Side-chain edits to a minibinder for an ArnR1-like winged helix-turn-helix domain

The binder covers a surface formed by the target's N-terminus, the start of its first helix, a loop bearing exposed hydrophobic side chains, and a following helix with both charged and nonpolar residues. The target is an ArnR1-like winged helix-turn-helix domain-containing protein from Bacillaceae. All structures and binding effects described here are model predictions, and experiments could show otherwise.

Target sequence: MSTLVEKKVNNVLNIVNSEGNIKRSHLTSVVKERKDMYFTSIFSLDDLVELVVIKGLLEKNNDILSITEKGKKFVERA

Starting binder, 94 residues: SNLTLRELFRDLLEELETQPEEILRLARKHPAIDLGMVRRFFANLLREIRELKRRAREAGDRELERRAAELERRAAREQRRVIREHREIRRAAQ

This is the structural model for those sequences.
């Protein structure tokens, strides 16, 4: 995963981790409000979230996203 | 020169150099990495490269404009390759 994509993944994971869990629509709102961070990538936010769920960095339960232990380790090493 | 535009160029180049193989690697194990995601990735990448090319032209940065045009051509070739390989992965999985 490229450095740019990795930074955007870290930003998304940190938001989810700080909230404990987060509704998908709330994550979208937070990303739109945070102009001082890299949130967008060549992947859309929807595709990026799907990728990080596939990689096991986030869990998705209905519309609720939460960070996994693997996700916590990912952001600690960044 | 415009350092923000040159930073964008480096970022787009890195995306092109790394993400196609990662997408293909994940697609071999995960049906959710479908052709739609591949197509969206490249549509977005090409749109950003074309915008970079336009902004470089407007800024008078001829070298960056030329490099962005080269990156655009490279991305288009990669798009065709990755779509072809993704289809092969799906066919082999049937």
């Amino acid at each position: 995963m490229s450095t740019l994509v990795e930074k955007k993944v870290n930003n998304v994971l940190n938001i989810v981790n700080s909230e404990g869990n987060i509704k998908r629509s709330h994550l979208t709102s937070v990303v739109k409000e945070r102009k001082d961070m890299y949130f967008t990538s060549i992947f859309s936010l929807d595709d990026l979230v799907e990728l990080v769920v596939i990689k096991g960095l986030l869990e998705k339960n209905n519309d609720i996203l939460s960070i996994t232990e693997k996700g916590k380790k990912f952001v600690e090493r960044a | 020169s415009n350092l923000t535009l040159r930073e964008l160029f480096r970022d787009l180049l890195e995306e092109l150099e790394t993400q196609p193989e990662e997408i293909l690697r994940l697609a071999r194990k995960h049906p959710a990495i479908d052709l739609g995601m591949v197509r969206r990735f490249f549509a977005n990448l090409l749109r950003e490269i074309r915008e970079l090319k336009r902004r470089a032209r407007e800024a008078g940065d001829r070298e960056l404009e030329r490099r962005a045009a080269e990156l655009e051509r490279r991305a288009a070739r990669e798009q065709r390759r990755v779509i072809r390989e993704h289809r092969e992965i799906r066919r082999a999985a049937q």

The binder meets this surface with helix 1, helix 2 and the loop between them. Each variant is built on and compared with the incumbent, the best design so far. Edits always refer to binder residues.

E14L+R40V makes the modelled interaction much weaker. In the starting design, E14 on helix 1 lies against target S2 and T3, and R40 on helix 2 forms a salt bridge with target D47. The variant cannot be placed reliably. Valine cannot keep the charge pair, but either edit could be responsible.

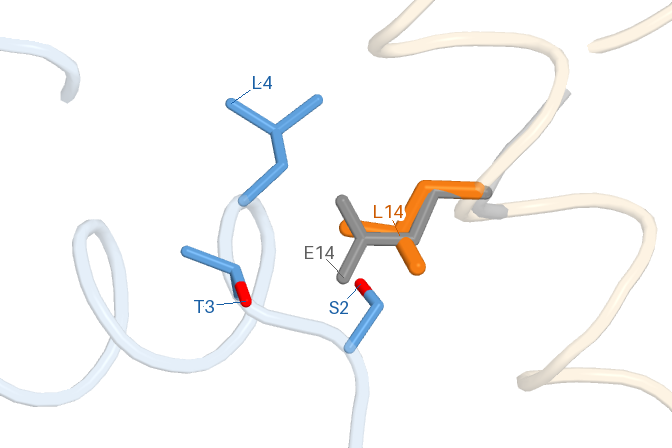
E14L on the earlier design's pose near target S2, T3 and L4, with the old side chain gray, the new one orange and target residues blue, as in all close-ups. Throughout, dashed lines are the polar contacts of just the one model drawn; some don't hold up in repeat predictions, and the text doesn't count them.

E15I+A32F also weakens the modelled interaction sharply. E15 on helix 1 rests against target L4 and I42, while A32 in the loop only grazes target E50 and I54. No dependable binding geometry emerges. Branching at 15 or bulk at 32 may be poorly accommodated.

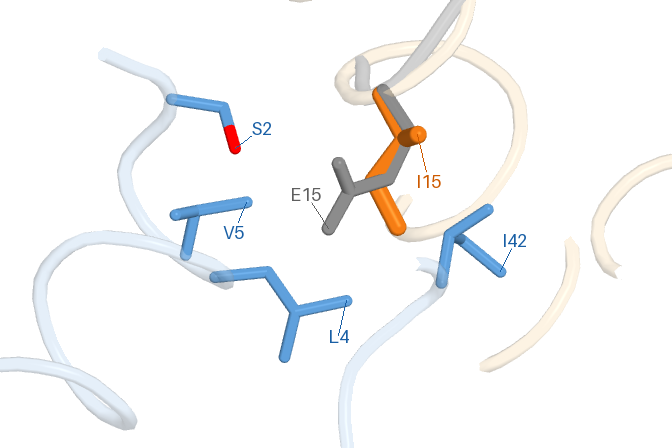
E15I on the earlier design's pose, with target S2, L4, V5 and I42.

With A32S alone, the modelled interaction gets stronger. Serine stays small but adds a hydroxyl, turning a marginal contact into a hydrogen bond with target E50, which probably explains the gain. This variant becomes the incumbent.

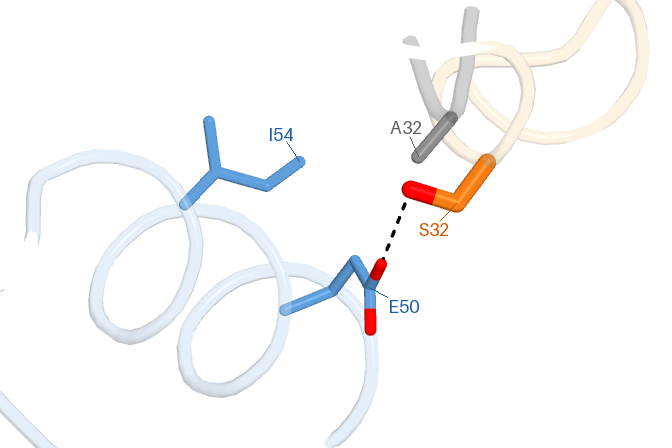
A32S beside target E50 and I54.

E48D gives a weaker modelled interaction. E48 on helix 2 skims target T40, S41 and I42, whereas the shorter aspartate hydrogen-bonds to S41. The contacts do not explain the decline, although aspartate's lower helix propensity may contribute. An added hydrogen bond does not guarantee improvement.

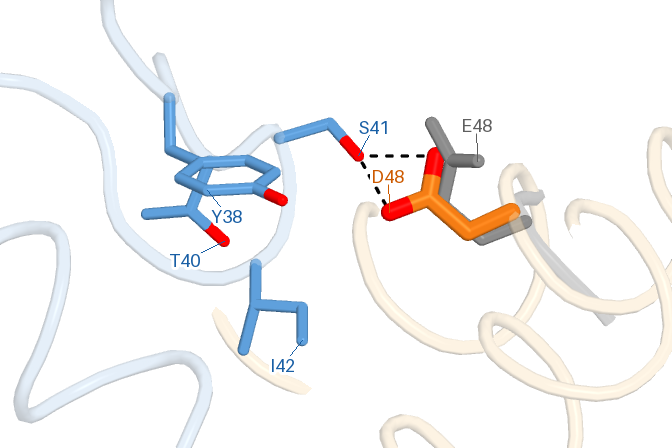
E48D with target Y38, T40, S41 and I42.

For E14K+I33L, the modelled interaction is far weaker. K14 settles against target T3, where E14 only brushes the N-terminus, but L33 in the loop keeps little of isoleucine's contact with target I54. Binder L26 gains contact with target K55, while Q19 and I23 leave target F43 and S32 loses its bond to E50. These scattered changes suggest that the binder shifts as a whole.

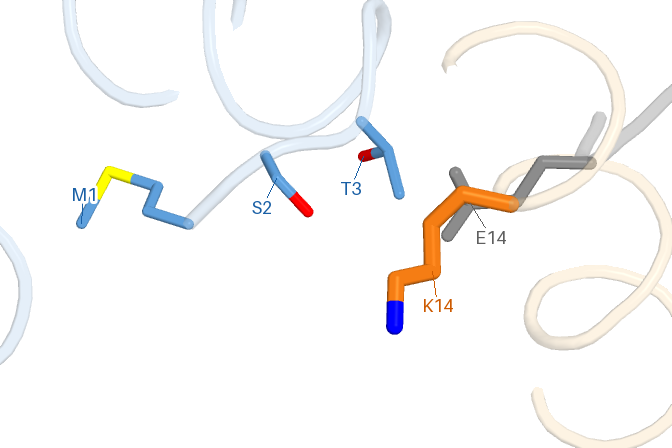
E14K near target M1, S2 and T3.

L8M+Q19E strengthens the modelled interaction. Position 8 on helix 1 has no steady target contact before or after. Further along that helix, E19 keeps glutamine's contacts with target V5 and F43 and adds hydrogen bonds to the backbone and side chain of target S2. Binder E14 now bonds similarly to T3, and T18 meets M1, although E15 loses contact with V5. Carboxylates suit the backbone NH groups and hydroxyls exposed at the start of a helix, so Q19E is the likelier contributor, though it is not tested alone. Both edits are carried forward.

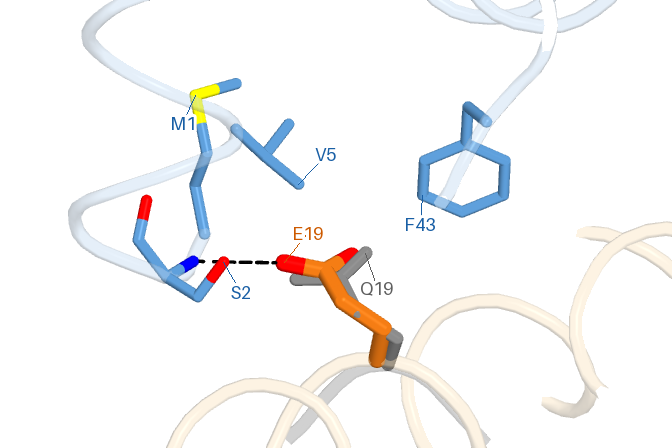
Q19E with target M1, S2, V5 and F43.

Shortening a side chain through E15D leaves the modelled interaction much weaker. In the incumbent, E15 hydrogen-bonds to target S2 and lies against I42; with aspartate, the binder's placement becomes uncertain. Since the charge is unchanged, lost reach or poorer helix formation is the probable cause.

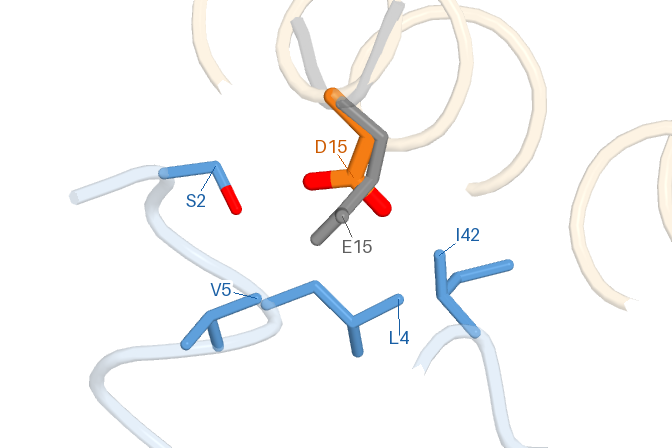
E15D on the earlier design's pose, near target S2, L4, V5 and I42.

The modelled interaction weakens greatly with D11N+R40Q. D11 on helix 1 contacts target L4, and R40 pairs with target D47. Both become neutral amides, and the model finds no reliable arrangement. Loss of the salt bridge would fit this result and the earlier one with R40V, but neither variant isolates it.

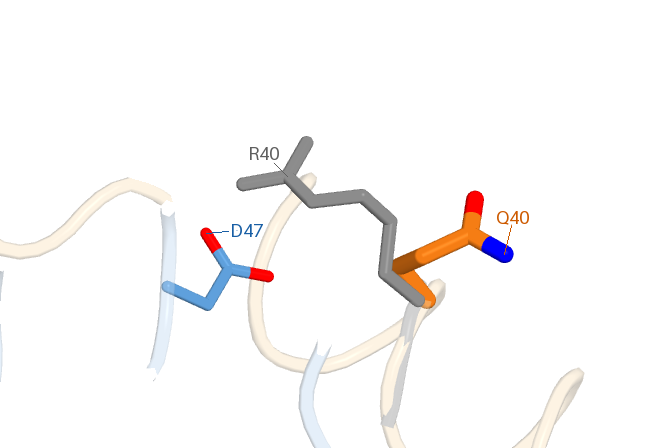
R40Q on the earlier design's pose, opposite target D47.

L26I, despite only rearranging the same atoms, makes the modelled interaction far weaker. L26 on helix 1 makes just glancing contact with target L51, I54 and K55, yet the variant has no well-defined position on the target. Those contacts explain little; branching next to the backbone may disturb the binder's own packing.

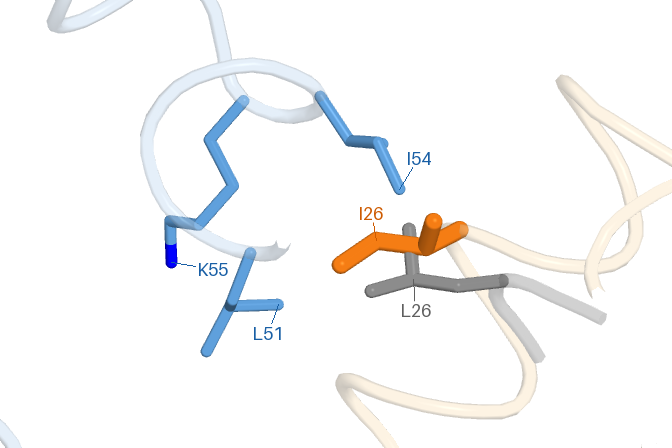
L26I near target L51, I54 and K55.

E22M+L45G brings a large weakening of the modelled interaction. E22 on helix 1 forms a salt bridge with target K55, and L45 on helix 2 covers target I42. Methionine removes the charge, while glycine removes the side chain and tends to loosen helices. Either could account for the unresolved binding geometry.

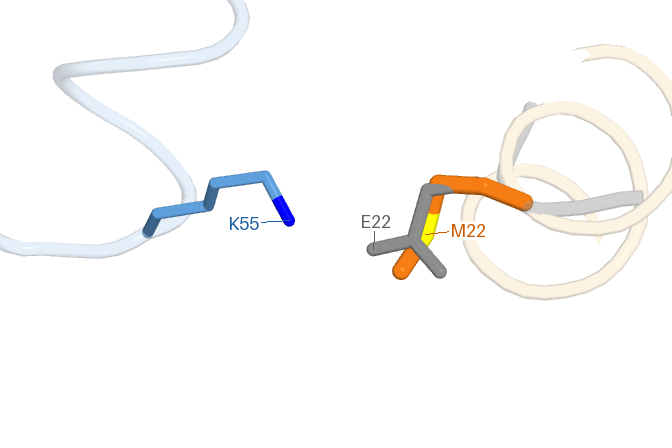
E22M on the earlier design's pose, opposite target K55.

With S32N+I33E in the loop, the modelled interaction is again much weaker. The edits replace the serine bonded to target E50 and the isoleucine resting on target I54, and the variant's placement is unreliable. A carboxylate is plausibly a poor neighbour for both nonpolar I54 and acidic E50.

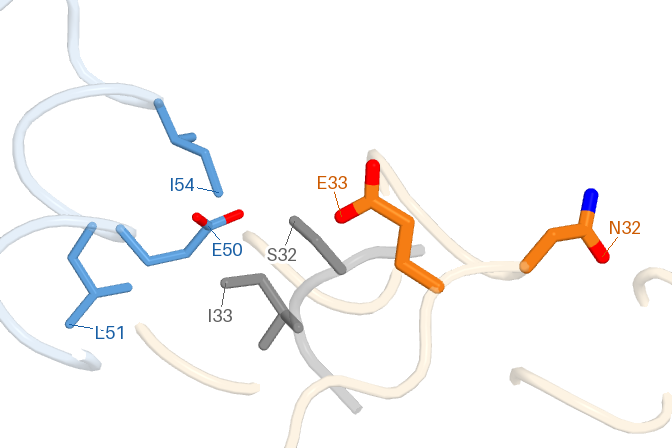
S32N+I33E on the earlier design's pose, with target E50, L51 and I54.

M8Y+E15M yields a stronger modelled interaction. Y8 lightly reaches target L4 and T40, where methionine has no steady contact. M15 gives up glutamate's hydrogen bond to target S2 but lies against both L4 and I42. Together with the results for isoleucine and aspartate, this suggests that position 15 benefits from a long, flexible side chain and needs no charge. The tyrosine may also contribute, and both edits enter the incumbent.

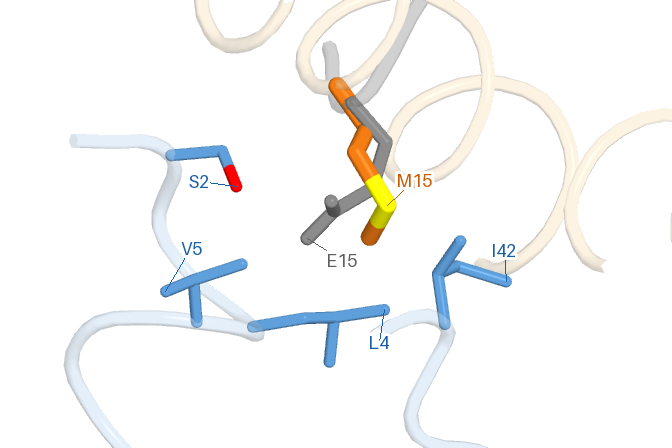
E15M among target S2, L4, V5 and I42.

E14K+S32F weakens the modelled interaction substantially. E14 contacts target S2 and hydrogen-bonds to the backbone and side chain of T3, while S32 bonds to target E50. Lysine cannot accept those bonds and phenylalanine has no hydroxyl to donate one, which may be why no trustworthy complex is predicted.

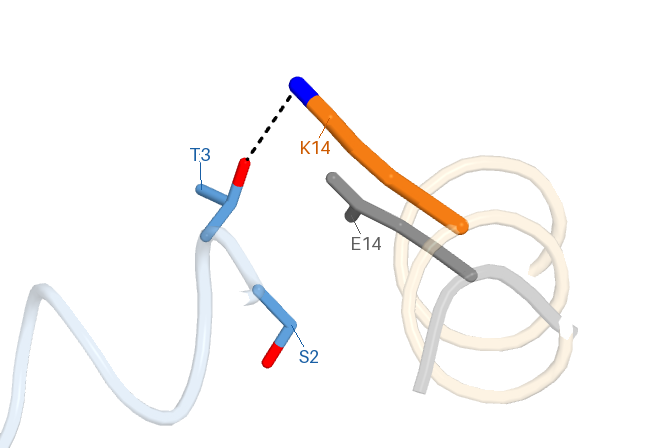
E14K beside target S2 and T3.

A far weaker modelled interaction follows D11V+L26F. The incumbent has D11 against target L4 and L26 at the fringe of target L51, I54 and K55; where the variant sits is unclear. Added hydrophobicity does not help here, perhaps because position 26 needs leucine's particular shape.

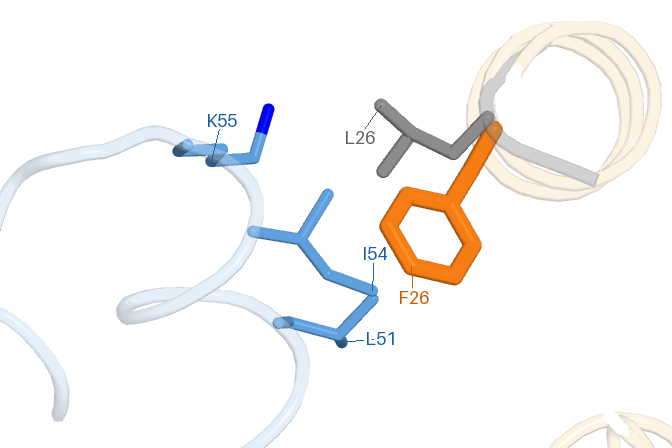
L26F on the earlier design's pose, near target L51, I54 and K55.

Under E14R+L45Q, the modelled interaction becomes much weaker. Arginine reverses the charge facing target S2 and T3, and glutamine puts a polar group where leucine covers target I42. The model cannot settle on a placement. Every replacement of E14 accompanies a large decline, though always alongside another edit.

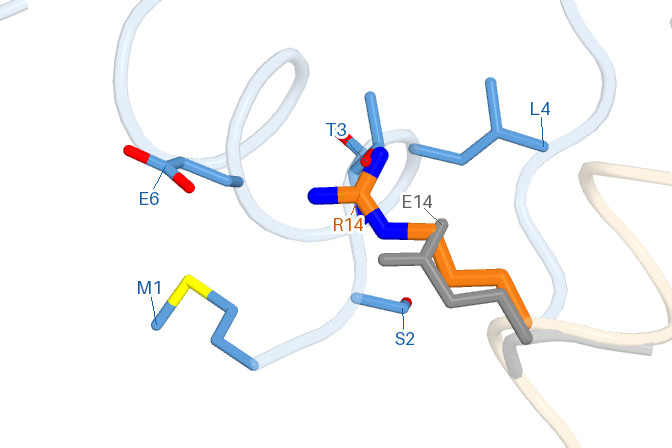
E14R on the earlier design's pose, with target M1, S2, T3, L4 and E6.

I23L+F41M makes the modelled interaction stronger. Position 23 on helix 1 switches from target F43 to L51, while M41 on helix 2 keeps phenylalanine's contacts with target I42 and F43. Binder E19 gains contact with I42, whereas M15 leaves L4 and E48 leaves I42. The more flexible methionine and reshaped neighbour may fit the hydrophobic patch more closely, but their contributions cannot be separated. This variant becomes the incumbent.

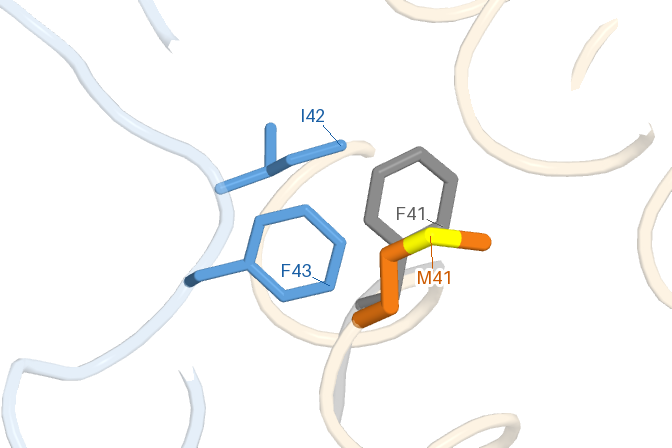
F41M against target I42 and F43.

For E22R+E48D, the modelled interaction weakens markedly. Arginine replaces the acidic partner of target K55 with a like charge, and aspartate shortens the side chain that now contacts target T40. No credible placement results. E48D is already unfavorable alone in an earlier design, and repulsion from K55 probably adds to the cost.

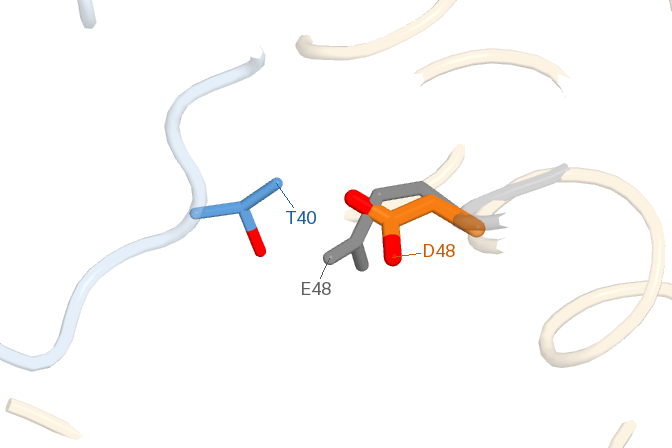
E48D on the earlier design's pose, near target T40.

D11E+M41L leaves the modelled interaction much weaker. E11 only skims target T3 and L4, where aspartate sits against L4, while L41 still contacts target I42 and F43. Binder M15 regains L4, but E14 loses its packing against T3, and both L23 and I33 withdraw from target L51. Either conservative edit may displace the binder enough to loosen contacts elsewhere.

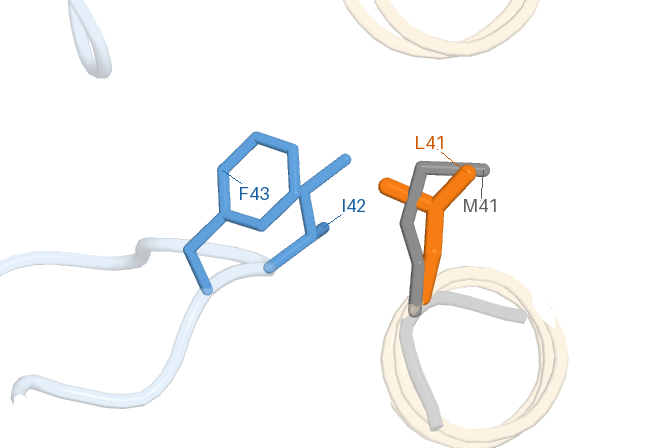
M41L with target I42 and F43.

The best design overall is the incumbent produced by I23L+F41M. It differs from the start by L8Y+E15M+Q19E+I23L+A32S+F41M, and its modelled interaction is much stronger, with a confidently predicted interface.

Final binder: SNLTLREYFRDLLEMLETEPEELLRLARKHPSIDLGMVRRMFANLLREIRELKRRAREAGDRELERRAAELERRAAREQRRVIREHREIRRAAQ

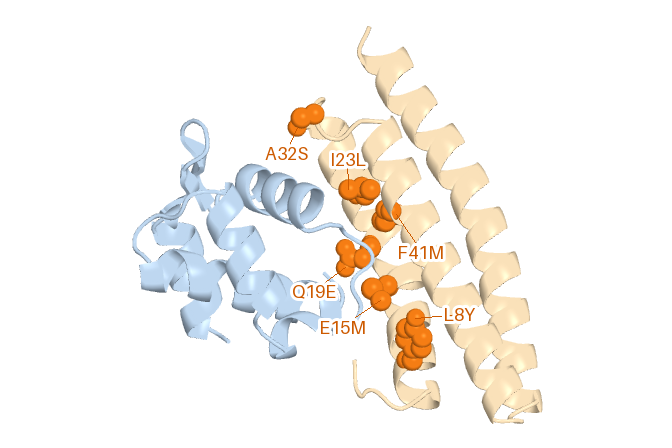
The final complex, with the target pale blue, the binder pale orange and side chains that differ from the start as orange spheres.

Against this target, the predictions favor a hydrophobic centre flanked by matched polar groups. Target I42 and F43 take nonpolar side chains: binder M41 contacts both, while M15 and L45 cover I42 and N44 hydrogen-bonds to its backbone. Binder L23, I33 and M37 meet target L51, with H30 and I33 against I54. At the target's N-terminus, glutamates at binder positions 14 and 19 bond to T3 and S2, with D11 beside L4. Charge pairs join binder E22 to target K55 and binder R40 to target D47. Serine is favored at 32, although its bond to E50 is not among the final model's steady contacts.

The clearest edits to avoid, because they are tested singly, are aspartate at 15 or 48 and isoleucine at 26. Paired edits also argue, less directly, against removing the charges at 14, 22 and 40, replacing D11, placing a bulky ring at 32, or making 33 or 45 polar. Side-chain length and branching appear to matter as much as chemical class in these predictions.